Designing a minibinder against a cold-shock protein

How can a helical protein hold on to a sheet whose aromatic rings lie exposed among charged and polar groups? Rings generally pair with nonpolar surfaces, while their polar neighbours need either partners or water. That was the problem posed by a cold-shock protein from Bacteroidota.

Target: MSPENIPLGIPKLENLPVDPIRSGTVTFFNESKGYGFIRDAQTQESLFVHVNGIAEQIKEGNTVTFQVEKGAKGLNAVKVKRLAK

Starting binder, 84 residues: SNNNKAKNAAGSEEEARFILLDAMQKLYDRIEKLLEAEDIDMKKIKYYLSTMRAIMRFYEKRGVLSEEAINLFREILKKVKAKQ

Backbone model:
Amino acid sequence: MSPENIPLGIPKLENLPVDPIRSGTVTFFNESKGYGFIRDAQTQESLFVHVNGIAEQIKEGNTVTFQVEKGAKGLNAVKVKRLAK
Amino acid sequence: SNNNKAKNAAGSEEEARFILLDAMQKLYDRIEKLLEAEDIDMKKIKYYLSTMRAIMRFYEKRGVLSEEAINLFREILKKVKAKQ
């Protein structure tokens, strides 16, 4: 997302205290290929998650906690755990 | 350690392209099915559209967004507008 003249009210990480443990909602999950996307509750941005980064079985609609891993190519969700039991 | 080909949770660029198109196609198909329903659930359709857009933005930041993925989004938007 460009930070210039397209402010849509979505919070950004740059100007807010960042909790190392994040929460969000699984917005897409492909069980057969083992990946999904999580919408971060604070930033409203989507983050990729591979099944290897998930501690528990998840599905679309689940509320999860996760951590953000910074890599050379961007941010991914890791250590994903289902919040609701 | 630098130089190591440590597995990155993000995967390779080729894998990222596959994942992008796979997710976009599956969301496309879900929206198409919803558009065929007797009572069209526009709230769920808008949620899937928002998801498609957010996925494209994630891959845009990684330099992997393809014209094919954008065209899938454009096409399903056109179908949604045609129903409403």
């Amino acid at each position: 997302m460009s930070p210039e003249n397209i402010p849509l009210g979505i919070p950004k990480l740059e100007n807010l205290p960042v909790d190392p443990i994040r929460s969000g909602t699984v917005t897409f999950f492909n069980e057969s290929k083992g990946y999904g996307f999580i919408r971060d509750a604070q930033t409203q941005e989507s983050l990729f998650v591979h099944v290897n980064g998930i501690a528990e079985q998840i599905k679309e609609g689940n509320t999860v906690t996760f951590q953000v891993e910074k890599g050379a190519k961007g941010l991914n969700a890791v250590k994903v755990k289902r919040l609701a039991k | 350690s630098n130089n190591n080909k440590a597995k990155n949770a993000a995967g390779s660029e080729e894998e990222a392209r596959f994942i992008l198109l796979d997710a976009m196609q599956k969301l496309y198909d879900r929206i198409e099915k919803l558009l065929e329903a007797e009572d069209i659930d526009m709230k769920k359709i808008k949620y899937y559209l928002s998801t498609m857009r957010a996925i494209m933005r994630f891959y845009e930041k990684r330099g992997v967004l393809s014209e094919e993925a954008i065209n899938l989004f454009r096409e399903i938007l056109k179908k949604v507008k045609a129903k409403q």

Every structure and outcome here was computed, and none was measured at the bench. Each mutant was made from, and compared with, the best design so far, called the reference. Mutation positions always belong to the binder.

1. S to K at position 50, A to I at 54 and K to I at 61 gave a binder predicted to grip far less firmly. In the second helix, S50 had hydrogen-bonded to target R39, and K61 had paired with target E45. The mutant could not be placed reliably; charge repulsion, crowding at 54 or the missing salt bridge might explain why.

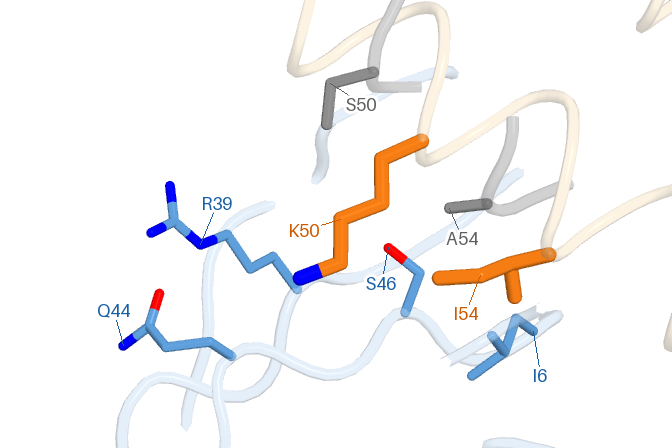
A to I at 54 and S to K at 50 near target R39 and S46, with old side chains gray, new ones orange and target residues blue. Throughout, dashed lines are the polar contacts of just the one model drawn; the discussion ignores those that don't recur across predictions.

2. For A to S at position 10, T to A at 51 and R to K at 57, the prediction was reduced binding. Only T51 had made steady contact, against target T27. Shortening it may have removed useful packing, though the new arrangement was uncertain.

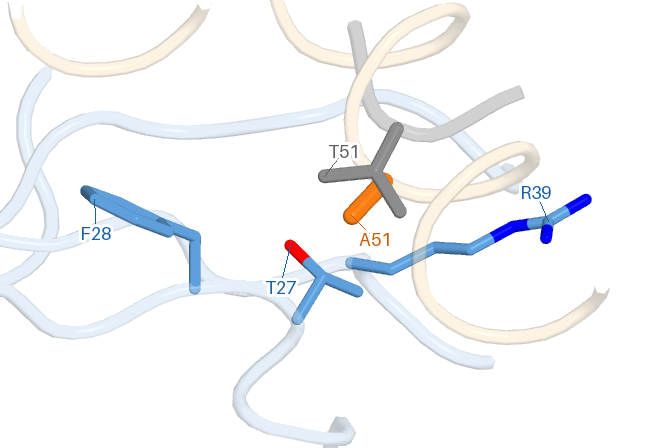
T to A at 51, with target T27, F28 and R39.

3. A to W at position 23, K to M at 26 and L to M at 27 were a major setback for predicted binding. All three first-helix residues had rested against target F28. No dependable pose emerged, perhaps because tryptophan could not fit where alanine had.

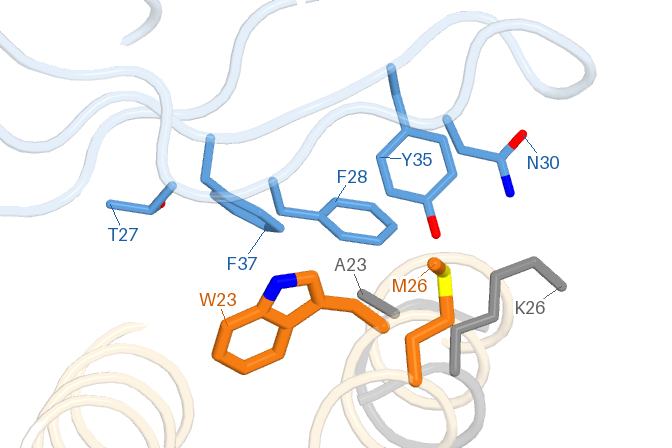
A to W at 23 and K to M at 26, with target F28, N30 and Y35.

4. With N to S at position 8, R to D at 30 and T to E at 51, computed binding fell sharply. R30 had lain against target F28 and formed a salt bridge with target E60. Aspartate could repel that partner, and T51's contact was also at stake, but the model offered no clear complex.

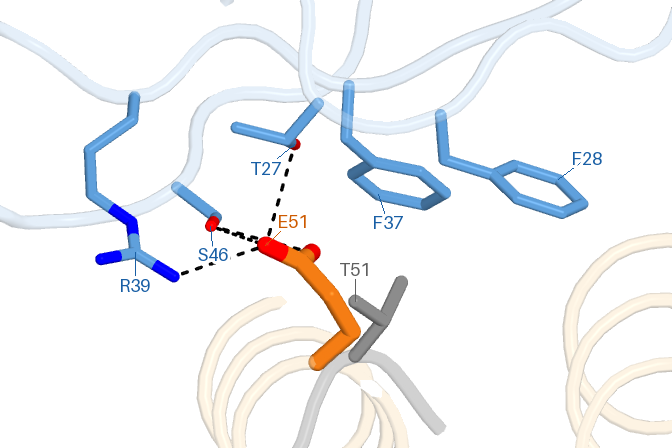
T to E at 51, with target T27, F28 and R39.

5. I to V at position 55 with R to Q at 57 produced a much looser predicted grip and an uncertain pose. I55 had packed against target F37, whereas R57 had no steady partner. Valine, one carbon smaller, possibly fell short of the ring.

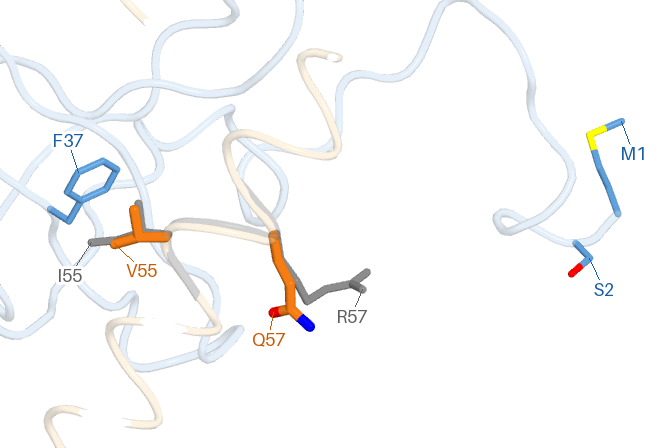
I to V at 55 and R to Q at 57, with target M1, S2 and F37.

6. The prediction for L to I at position 27 with K to H at 61 was weaker binding, with the placement unresolved. Isoleucine's earlier branching might have suited target F28 less well, and mostly neutral histidine would poorly replace lysine opposite target E45.

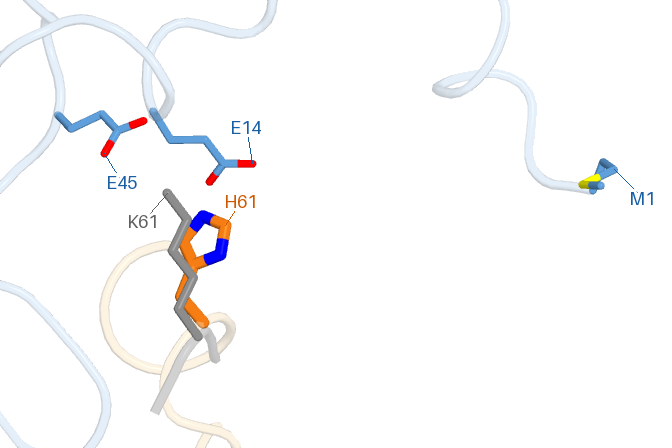
K to H at 61, with target M1, E14 and E45.

7. Introduced together, E to D at position 13 and L to N at 27 badly hurt predicted binding. E13 had only grazed target K73, making the polar replacement of leucine beside target F28 the likelier cause. No trustworthy pose was available to check this.

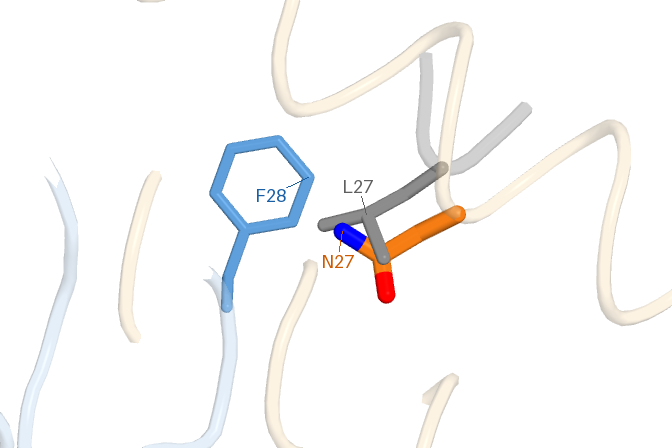
L to N at 27, with target F28.

8. For A to S at position 23, I to V at 55 and Y to H at 59, the computed change was a large decrease in binding. A23 had touched target F28 and Y35, and the other two had covered target F37. The complex became uncertain, plausibly from losing nonpolar surface.

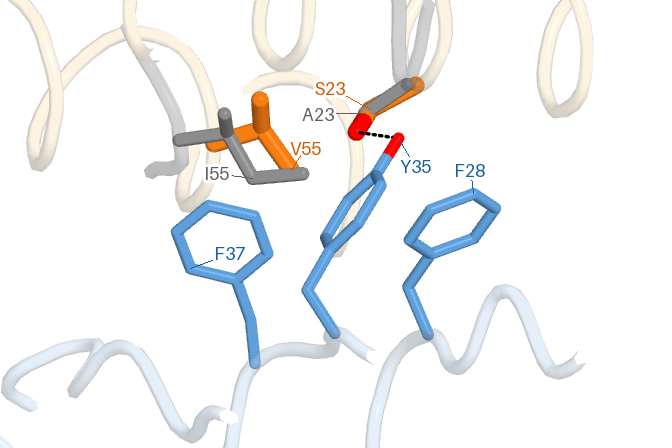
A to S at 23 and I to V at 55, with target F28, Y35 and F37.

9. A to I at position 10, alone, yielded a binder expected to hold less firmly. This loop alanine had no steady target contact and the mutant had no reliable pose, so the contacts did not explain the loss.

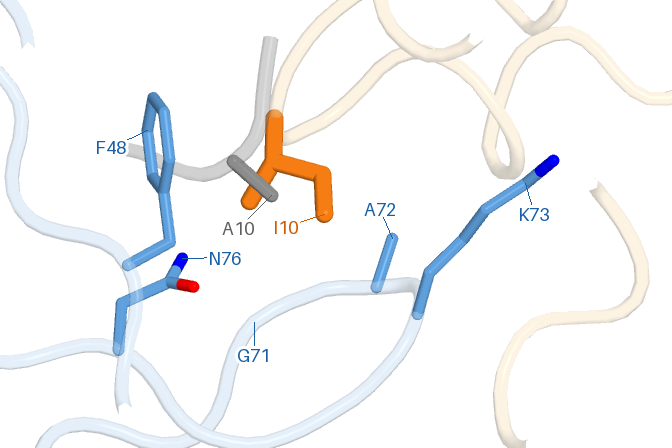
A to I at 10, with target F48, K73 and N76.

10. D to E at position 22 with Y to K at 59 drew a prediction of greatly reduced binding. D22 had hydrogen-bonded to target N30 and Y35, a geometry that longer glutamate might miss. Lysine also replaced a ring beside target F37 with a charge. The resulting placement was unclear.

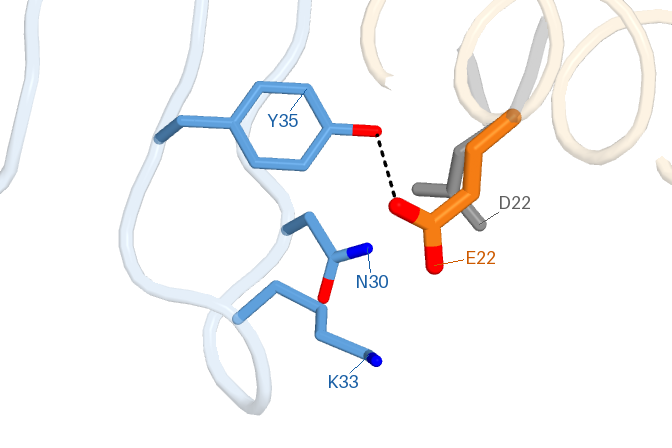
D to E at 22, with target N30, K33 and Y35.

11. A to V at position 23 with R to Q at 30 proved a severe setback in the model, leaving no convincing pose. Valine may have crowded target F28 and Y35, while neutral glutamine could not keep the salt bridge to target E60. The starting design remained the reference.

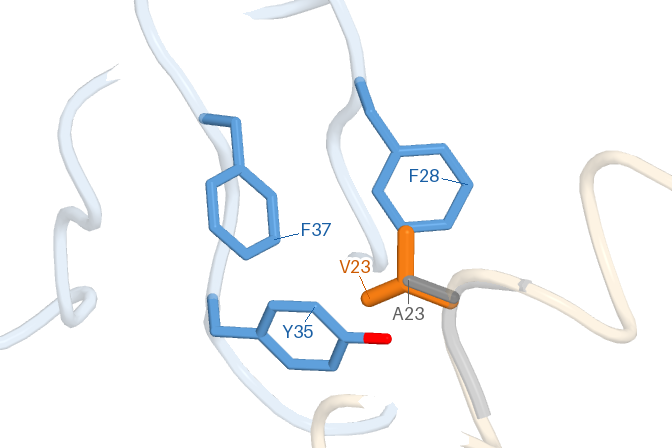
A to V at 23, laid onto the earlier design's pose, with target F28, Y35 and F37.

12. With Y to F at position 59, predicted binding increased. Either ring packed against target F37, so removing the hydroxyl may have spared the cost of burying a polar group. Although binder F58 lost contact with target L47, this mutant became the reference.

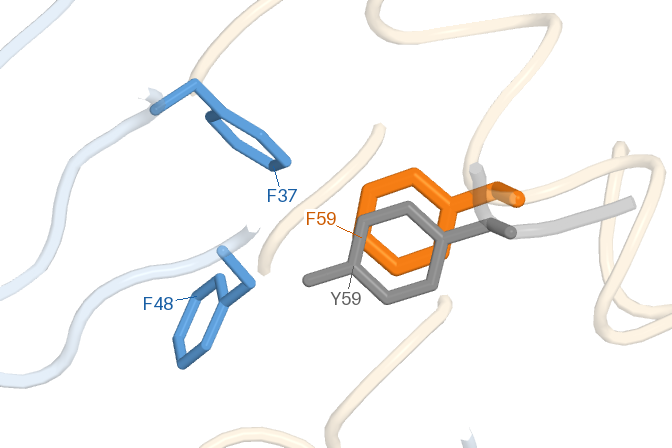
Y to F at 59, with target F37 and F48.

13. I to V at position 19 with A to G at 54 gave a far firmer predicted grip. The pose shifted: V19 kept target Y35 and F48 and added F37, while binder F58 regained target L47. Position 54 still only brushed target S46. Smaller side chains may have let the helices settle better, though neither mutation was tested alone. Both were carried forward.

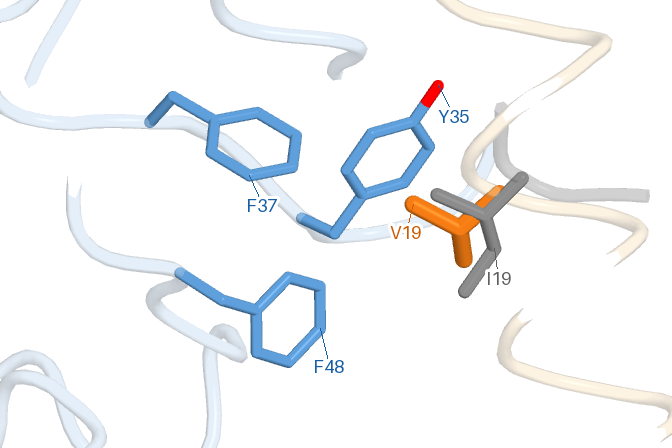
I to V at 19, with target Y35, F37 and F48.

14. For F to E at position 18, D to I at 22 and I to E at 55, the call was much weaker predicted binding, without a credible pose. F18 had leaned on target K33. Isoleucine could not make D22's hydrogen bonds, and glutamate at 55 would put charge against target F37.

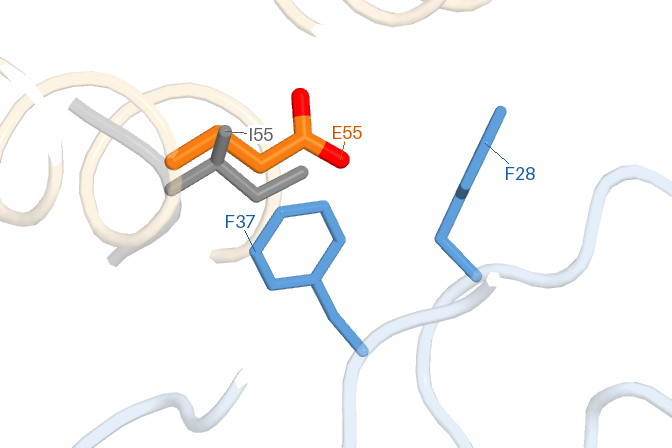
I to E at 55, laid onto the earlier design's pose, with target F28 and F37.

15. A to L at position 10, E to R at 60 and R to A at 62 improved predicted binding, and all joined the reference. L10 reached target F48 and K73. A62 packed against K73, which arginine had scarcely touched and perhaps repelled, while binder R60 had no steady partner. Binder K7 gained a backbone hydrogen bond to target H50, and F58 reached target G74. Isoleucine at 10 had fared poorly earlier, so side-chain shape or the accompanying mutations probably mattered.

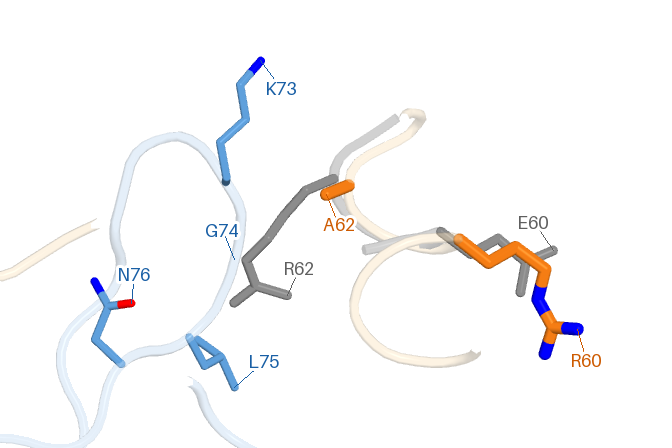
R to A at 62 and E to R at 60, with target K73, G74, L75 and N76.

16. With N to L at position 8, F to Y at 58 and F to A at 59, computed binding decreased. L8 packed against target K33 and Y35, and Y58 hydrogen-bonded to target N76 and the L75 backbone. However, positions 59 and 19 both lost target F37, and binder K7 lost its hydrogen bond. The new contacts apparently did not compensate.

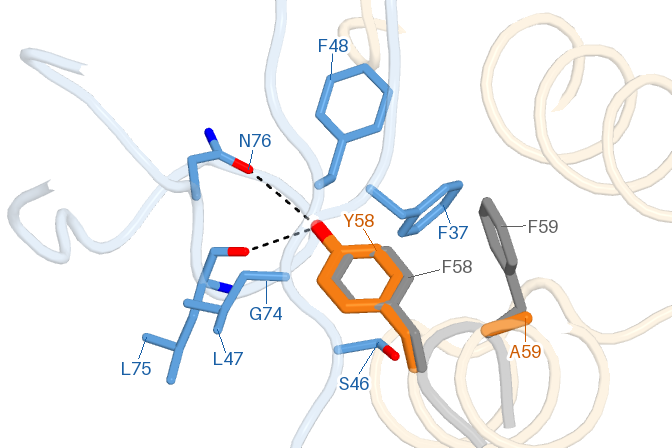
F to Y at 58 and F to A at 59, with target F37, F48, L75 and N76.

17. R to K at position 30 left the predicted grip about as firm. Lysine kept the salt bridge to target E60 but lost the packing against target F28, while binder Y48 gained contact with that same glutamate. Either positive side chain seemed adequate, and the reference kept arginine.

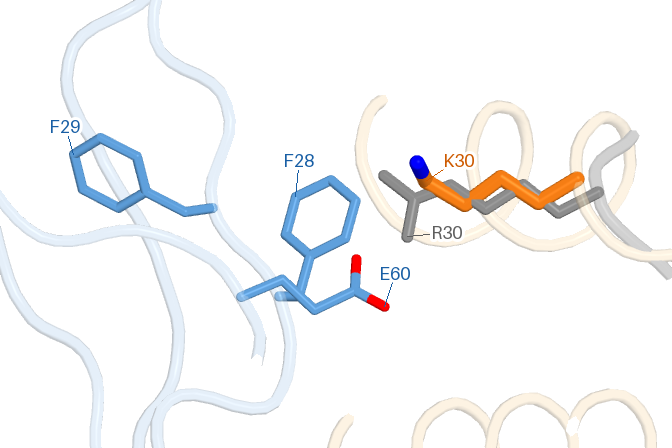
R to K at 30, with target F28, F29 and E60.

The best design was mutant 15, predicted to bind far better than the start through a confidently modelled interface. It carried L10, V19, G54, F59, R60 and A62.

Final binder: SNNNKAKNALGSEEEARFVLLDAMQKLYDRIEKLLEAEDIDMKKIKYYLSTMRGIMRFFRKAGVLSEEAINLFREILKKVKAKQ

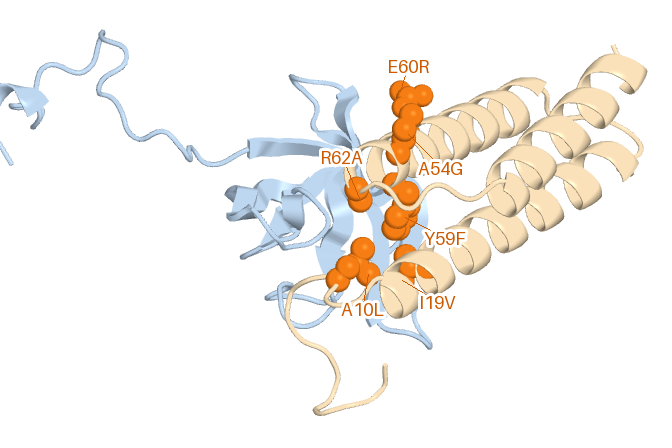
The final complex, with the target pale blue, the binder pale orange and side chains that differ from the start as orange spheres.

For this target, the predictions favored close nonpolar cover of the aromatic strands. Binder A23, L27 and the long stems of K26 and R30 covered target F28. Binder V19, I55, F58 and F59 surrounded target F37, with V19, F58 and L10 also meeting target F48. Phenylalanine was preferred to tyrosine at 59, and small residues at 23, 54 and 62 appeared to suit the fit.

Around that core, the favored design matched polar partners: binder D22 with target N30 and Y35, S50 with target R39, K61 with target E45, and arginine or lysine at 30 with target E60. The predictions argued against bulk at 23, polar or charged groups at 27, 55 and 59, shrinking 55 or 59, and giving up the salt bridges. Most of these warnings came from combined mutations, so they remain inferences about any single position.